Side-chain replacements in a minibinder modelled against a dUTPase

The starting design was a helical minibinder of 79 residues, modelled with its first two helices lying against a dUTPase from the Terrabacteria group. No binding was measured; all structures and outcomes described here are computational predictions.

Target sequence: MEINLAPLLLKQRELDADINSRHNVTHESTKTERFLALLVEIGELANATRAFKYWSLKKSESRDVLLDEFADGLHFFLSIAIVFNFAVGKVEYESLPATKEEVNNAFKRVYLRITDLMRKESKRCYIVALKEFLSLGSALEFSAQDITNAYNAKLVVNYDRQQHNY

Starting binder sequence: NNEDKREVAYLLSYLTISLKKLAQAIKDGEPREIINQKIENVLDYIEVIEDKLKRMTGEEPERILKILAIIRGAVEALQ

Backbone model:
């Protein structure tokens, strides 16, 4: 599967510059907070899937809710790329089967690779973590177009919040 | 269009930052693995800019593409 993140990253940079200006922060002063936010968003997506809750019969949240939580995770992946000035364009990633086992294993790999990225802060670790996150999206049955549309919809909401909340 | 021109200008500024980081890593005598990752990031910015410029029309996009090809060749020679 393939997704072109270059246009999304350009839009993310506009939002990031506006946020930094409004709150008197920098890329370096917010690096740790951006990583923590990413880890939180991955957990929120996991909670919405309910895939890890072996003790519960409750179904996952709706597809729209899952895709919205996924877009929040993508927002912070792109936010981190901005901190390090990592170029991100067309990204190829593996398609995964849409099973509970594959979803749970994909979450585990995403956390592992984000931890590697926090330790090494390298472009290679970033791309590996990003590819694992996109592959998790494929296990949740999101196409590249679904992800792009959800990100753009989330971006409009986030930009409106910044304009109204200062 | 004007939005495309503005976006190319931003991407060129990000490429400039990546070139400065590469130059600093060389000056500081960073390990070859680190220098190679910075070279890769420069080349990835060039590819992103080239992909956008190829979808644009006019003499200016073509001129920028020629300049980027020269920069690519110079950066690749550092590998």
């Amino acid at each position: 599967m393939e997704i072109n993140l270059a246009p999304l990253l350009l839009k993310q940079r506009e939002l990031d510059a506006d946020i930094n200006s409004r709150h008197n922060v920098t890329h370096e002063s917010t690096k740790t907070e951006r990583f923590l936010a990413l880890l939180v968003e991955i957990g929120e997506l996991a909670n919405a899937t309910r895939a890890f809750k072996y003790w519960s019969l409750k179904k996952s949240e709706s597809r729209d809710v899952l895709l919205d939580e996924f877009a929040d995770g993508l927002h912070f992946f792109l936010s981190i790329a901005i901190v390090f000035n990592f170029a991100v364009g067309k990204v190829e990633y593996e398609s995964l089967p849409a099973t509970k086992e594959e979803v749970n294993n994909a979450f585990k790999r995403v956390y592992l690779r984000i931890t590697d990225l926090m330790r090494k802060e390298s472009k290679r670790c970033y791309i590996v973590a990003l590819k694992e996150f996109l592959s998790l999206g494929s296990a949740l049955e999101f196409s590249a177009q679904d992800i792009t549309n959800a990100y753009n919809a989330k971006l409009v909401v986030n930009y409106d919040r910044q304009q109204h909340n200062y | 269009n004007n939005e495309d021109k503005r976006e190319v200008a931003y991407l060129l500024s990000y490429l400039t930052i990546s070139l400065k980081k590469l130059a600093q890593a060389i000056k500081d005598g960073e390990p070859r693995e680190i220098i190679n990752q910075k070279i890769e990031n420069v080349l990835d910015y060039i590819e992103v800019i080239e992909d956008k410029l190829k979808r644009m029309t006019g003499e200016e996009p073509e001129r920028i593409l020629k300049i980027l090809a020269i920069i690519r060749g110079a950066v690749e020679a550092l590998q």

On binder helix 1, Glu7 and Leu11 rested on target Leu10, while Tyr14 and Ile17 met target Arg13 and Asn85, respectively. On helix 2, Asn41 and Tyr45 were hydrogen-bonded to the target loop running from Asn85 to Ala87, and Asp44 formed a salt bridge with target Lys123. Each step altered the binder and was judged against the best design so far, called the current lead.

The first step, p.Leu11Val, was predicted to bind far worse. Binder Leu11 had packed against target Leu10, and the variant could not be placed reliably. Valine is shorter and less suited to a helix, so it may have failed to maintain this hydrophobic contact.

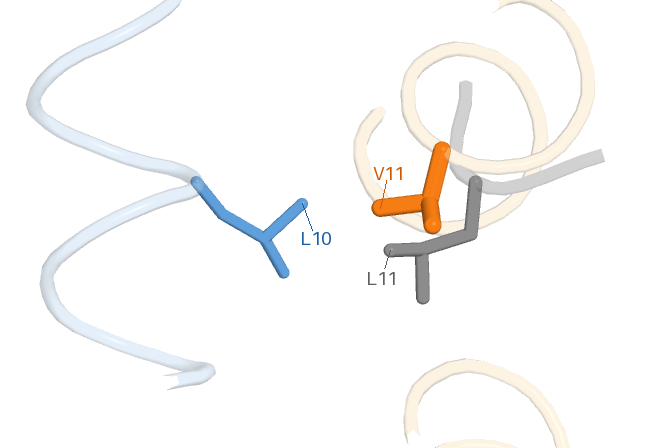
The p.Leu11Val site beside target Leu10, with the old side chain in gray, the new one in orange and target residues in blue. Only one of the repeated predictions is pictured each time, with dashes for its possible hydrogen bonds; the text follows the consensus of the predictions, so the two can differ.

Next, p.Tyr14Val was expected to reduce affinity. The tyrosine had lain against target Arg13 and made a backbone hydrogen bond with target Asn85. Valine kept no steady contact and the binder shifted, suggesting that the broad ring helped to seat helix 1.

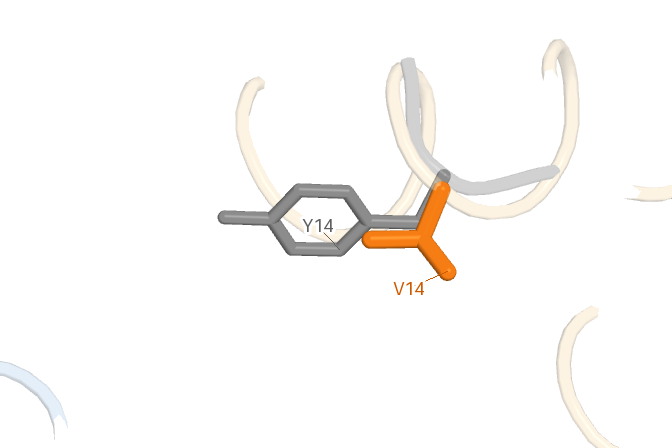
The p.Tyr14Val site, with the old binder laid onto the new pose and no target residue near enough to draw.

The replacement p.Glu40Ala was computed to be strongly unfavorable. No dependable pose emerged, although binder Glu40 on helix 2 had made no steady contact with the target. The contacts did not explain this result.

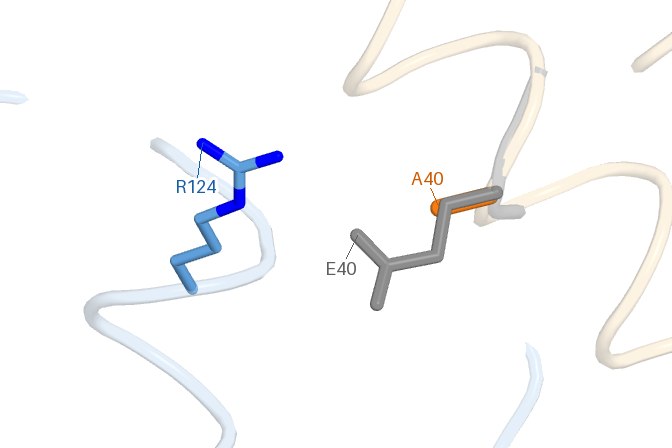
The p.Glu40Ala variant laid onto the earlier pose, with target Arg124.

With p.Arg55Asp, predicted affinity was essentially unchanged. Binder Arg55 had sat near the like charge of target Lys90, whereas the aspartate formed a salt bridge with target Arg119 in a different pose. The new pairing brought no net gain, and the starting design remained the current lead.

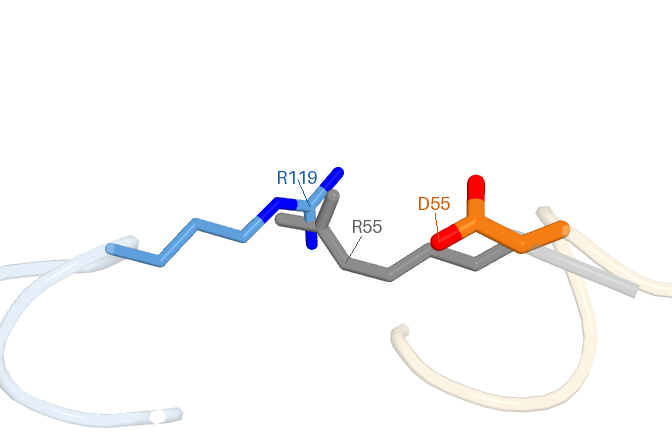
The p.Arg55Asp site and target Arg119, with the old binder laid onto the new pose.

Combining p.Leu11Ile, p.Ile17Asn and p.Asp51Thr gave what was expected to be a much weaker binder. The original residues had packed on target Leu10, packed on Asn85 and grazed Lys90, respectively; the variant had no reliable placement. Reshaping one nonpolar contact and making another polar may have unsettled helix 1, but the effects could not be separated.

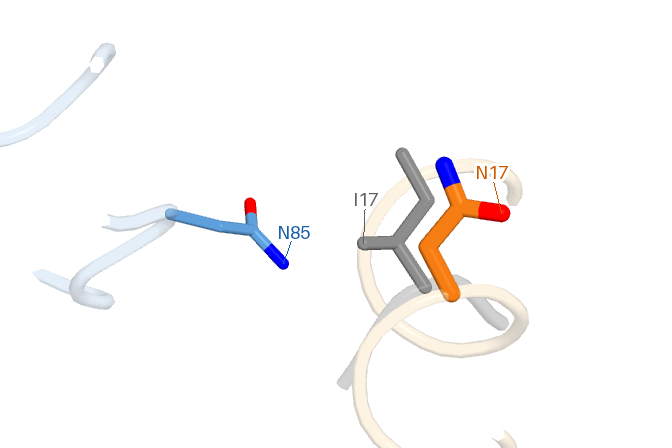
The p.Ile17Asn site laid onto the earlier pose, with target Asn85.

The following step, p.Gln37Glu, was expected to enhance affinity and became the current lead. On helix 2, the glutamine had hydrogen-bonded to the backbone of target Lys123, and the glutamate bonded to that of Arg124. A carboxylate accepts hydrogen bonds well from backbone amides, and its charge plausibly suited this basic patch.

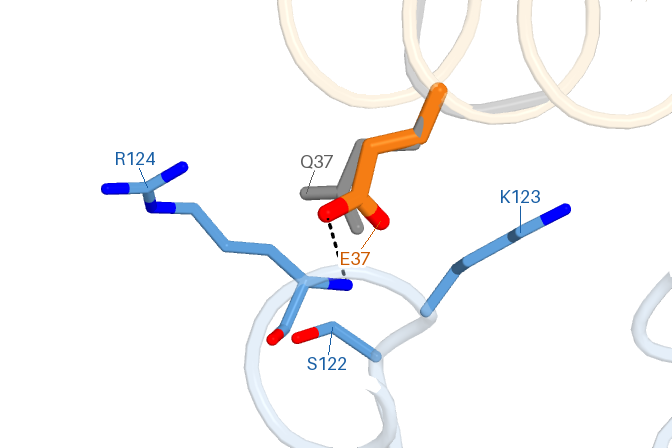
The p.Gln37Glu site with target Ser122, Lys123 and Arg124.

A variant carrying p.Ile17Val, p.Glu33Gln and p.Asn41Gly was predicted to bind far worse. In the current lead, Ile17 packed on target Asn85 and Glu33 formed a salt bridge with target Lys120. Binder Asn41 bonded to target Lys123 and the backbone of Asn85 and Ala87, while resting on Phe86. The variant's pose was uncertain. Losing the asparagine network was a plausible cause, though the smaller side chain at 17 and the lost charge at 33 could also have contributed.

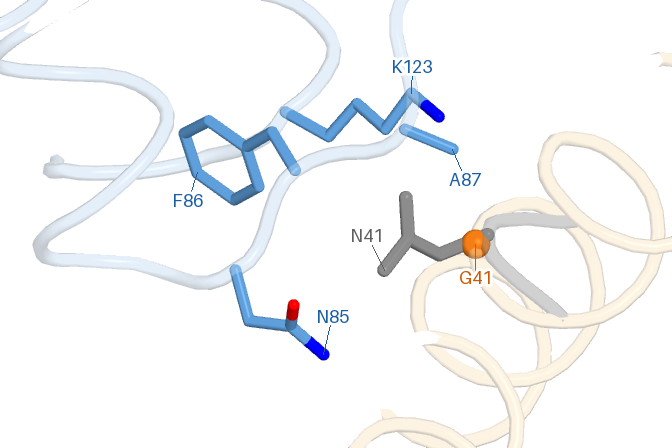
The p.Asn41Gly site laid onto the earlier pose, with target Asn85, Phe86, Ala87 and Lys123.

Together, p.Lys21Phe, p.Glu37Asp and p.Asn41Ser were computed to be highly unfavorable. Binder Lys21 had bonded to the backbone of target Phe84, which a phenylalanine side chain cannot do. Aspartate and serine may have been too short to reach target Arg124 and the Asn85 loop. With no trustworthy pose, these explanations remained conjectures.

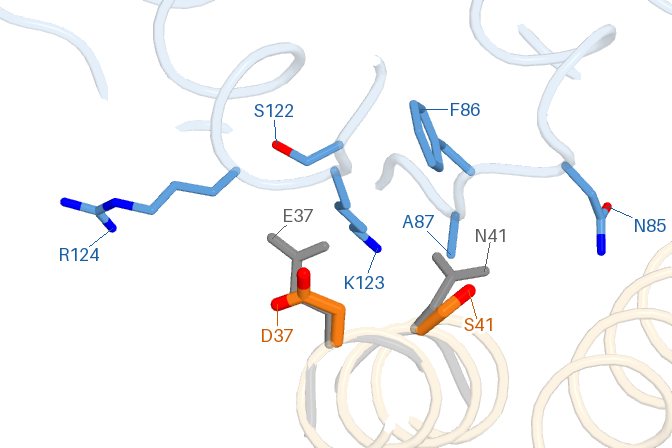
The p.Asn41Ser and p.Glu37Asp sites laid onto the earlier pose, with target Asn85 to Ala87 and Ser122 to Arg124.

The set p.Tyr14Arg, p.Val48Ile and p.Arg63Ile was expected to yield a weaker binder. The pose changed: Arg14 lay against target Glu94 instead of Arg13 and Asn85, and Ile48 met target Cys125 and Val128, whereas valine had skimmed Ala6, Val88 and Gly89. Position 63, on helix 3, made no steady contact in either form. The shift echoed the earlier loss of Tyr14, without isolating it as the cause.

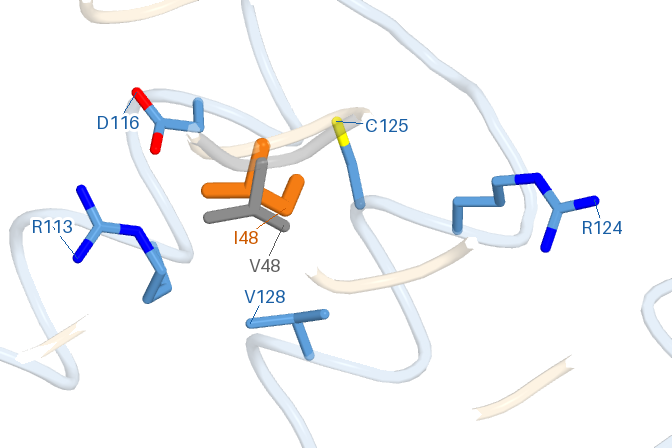
The p.Val48Ile site with target Arg113, Asp116, Arg124, Cys125 and Val128, the old binder laid onto the new pose.

On its own, p.Glu37Arg was expected to reduce affinity sharply. The glutamate had bonded to the backbone of target Arg124, and the arginine variant found no convincing pose. A bulky cation was probably repelled by target Lys120, Lys123 and Arg124.

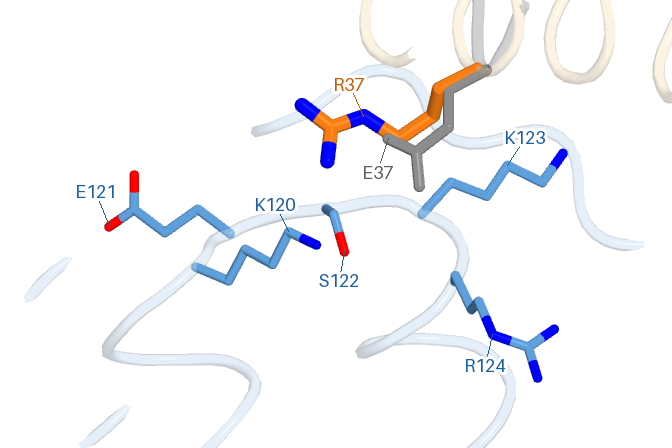
The p.Glu37Arg variant laid onto the earlier pose, with target Lys120 to Arg124.

Introducing p.Glu37Asn, p.Val48Trp and p.Arg55Gln gave a design predicted to bind worse. Binder Asn37 only brushed target Ser122 and Arg124, without the glutamate's hydrogen bond. Trp48 packed on target Ala6, Leu9, Leu10 and Ala87, Gln55 had no steady partner, and binder Lys21 lost its bond to target Phe84. The added packing apparently did not offset the other changes.

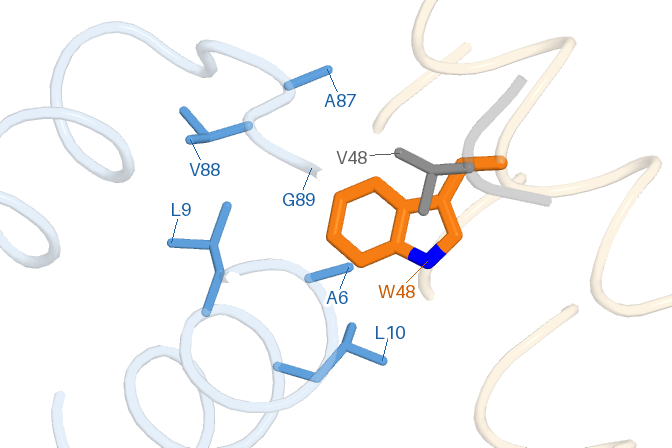
The p.Val48Trp site with target Ala6, Leu9, Leu10 and Ala87 to Gly89.

The replacement p.Asp51Phe was computed to be unfavorable. On helix 2, the aspartate had lightly touched target Lys90, and the phenylalanine packed against it. Closer contact may have been poor compensation for losing a negative charge near the lysine.

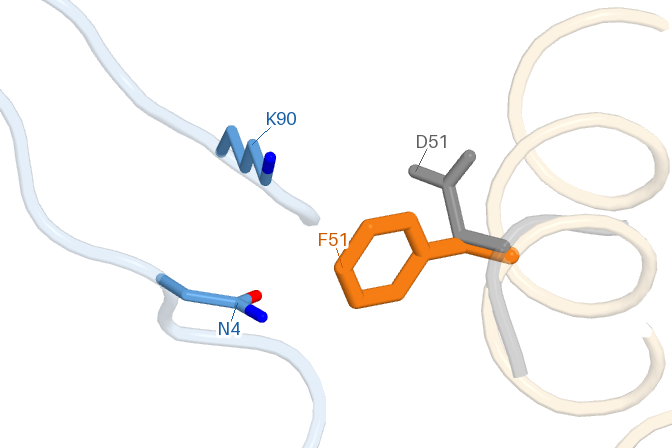
The p.Asp51Phe site with target Asn4 and Lys90.

The combination of p.Glu7Ala, p.Val48Ile and p.Lys52Phe was expected to be a stronger binder and became the current lead. Binder Ala7 largely withdrew from target Leu10, while Phe52 packed on that leucine, where lysine had made no steady contact. Ile48 settled against target Ala87, Val88 and Gly89, although binder Lys21 again lost its hydrogen bond. Better coverage of this nonpolar surface probably helped, but no single replacement could be credited.

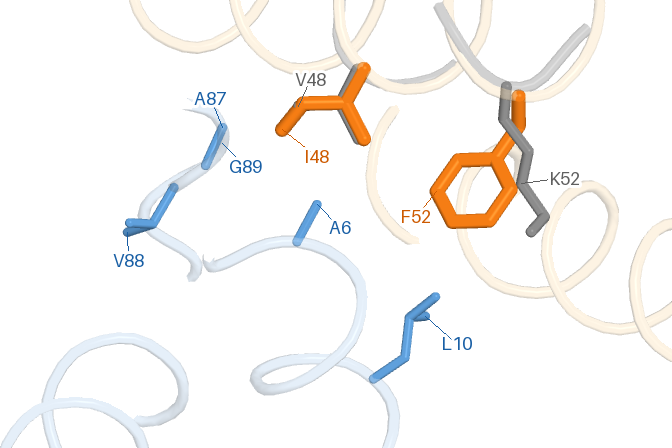
The p.Val48Ile and p.Lys52Phe sites with target Ala6, Leu10 and Ala87 to Gly89.

Adding p.Lys20Glu was expected to enhance affinity, and it too was carried forward. Neither side chain at this helix 1 position made steady contact with the target, so the contacts offered no explanation. A longer-range electrostatic effect was possible.

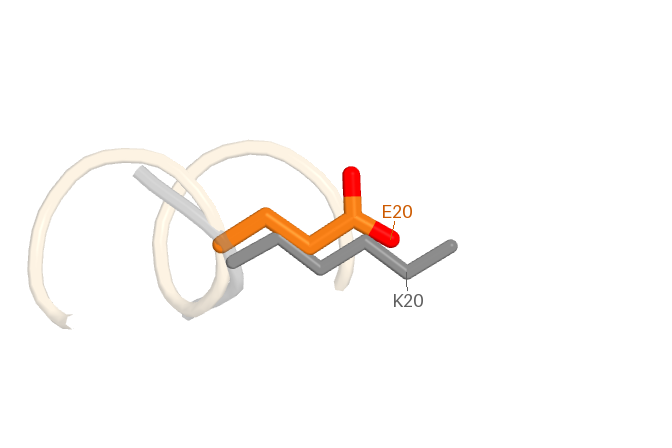
The p.Lys20Glu site, with no target residue close enough to draw.

With p.Ala7Gly, p.Lys21Val and p.Phe52Tyr, the design was predicted to bind worse. Binder Gly7 still grazed target Leu10 and Tyr52 still packed on it, while Val21 lost the lysine's light contact with target Phe84 and Asn85. Glycine may have loosened helix 1, or the tyrosine hydroxyl may have suited the nonpolar site poorly.

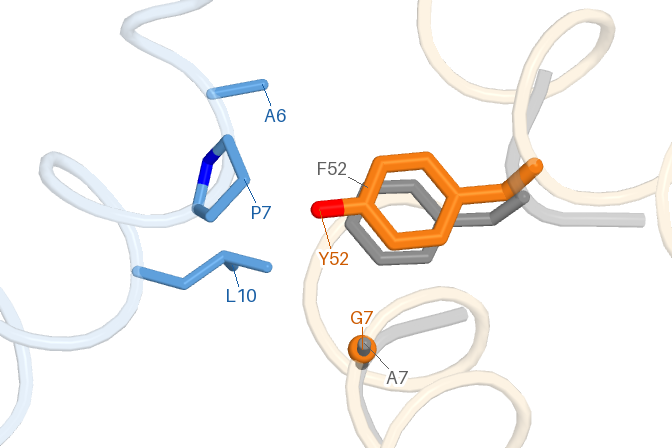
The p.Phe52Tyr and p.Ala7Gly sites with target Ala6, Pro7 and Leu10.

Applied to the current lead, p.Asp51Phe was again computed to be unfavorable. This time the ring merely brushed target Asn4, replacing the aspartate's slight contact with Lys90. In both backgrounds, the result was consistent with an acidic side chain suiting this edge better than an aromatic one.

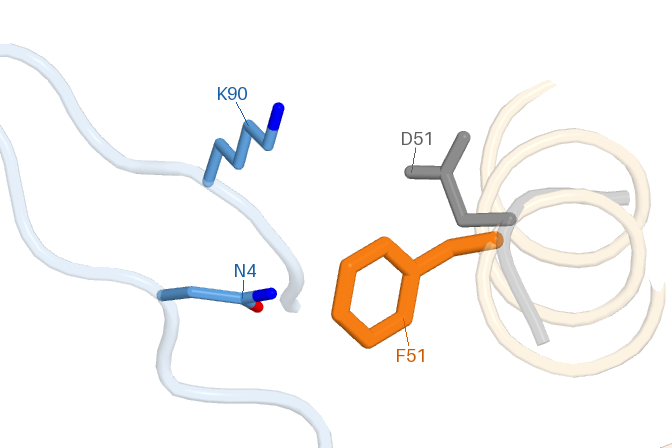
The p.Asp51Phe site in this background, with target Asn4 and Lys90.

The best design overall carried p.Glu7Ala, p.Lys20Glu, p.Gln37Glu, p.Val48Ile and p.Lys52Phe. It was predicted to bind far better than the starting design, and its interface was modelled with confidence.

Final binder sequence: NNEDKRAVAYLLSYLTISLEKLAQAIKDGEPREIINEKIENVLDYIEIIEDFLKRMTGEEPERILKILAIIRGAVEALQ

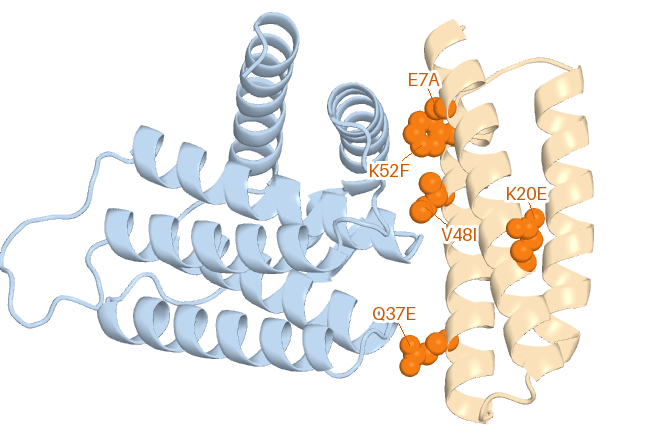
The final complex, with the target in pale blue, the binder in pale orange and side chains differing from the start as orange spheres.

The predictions favored nonpolar binder side chains over target Leu10 and the Ala87 to Gly89 stretch: Leu11 and, with support only as part of a group, Ile48 and Phe52. Around target Arg13 and the Asn85 loop, they favored Tyr14, with Ile17, Asn41 and Tyr45 completing the packing and hydrogen bonds, although those three were never varied alone. The target's basic patch at Lys120, Lys123 and Arg124 was best met by acidic residues, most clearly Glu37, alongside the salt bridges of Glu33 and Asp44. Binder Glu20 and Glu40 were also preferred despite lacking steady contacts. The predictions argued against valine at 11 or 14, arginine at 37, alanine at 40 and phenylalanine at 51, and, less directly, against shortening the side chains at 37 and 41.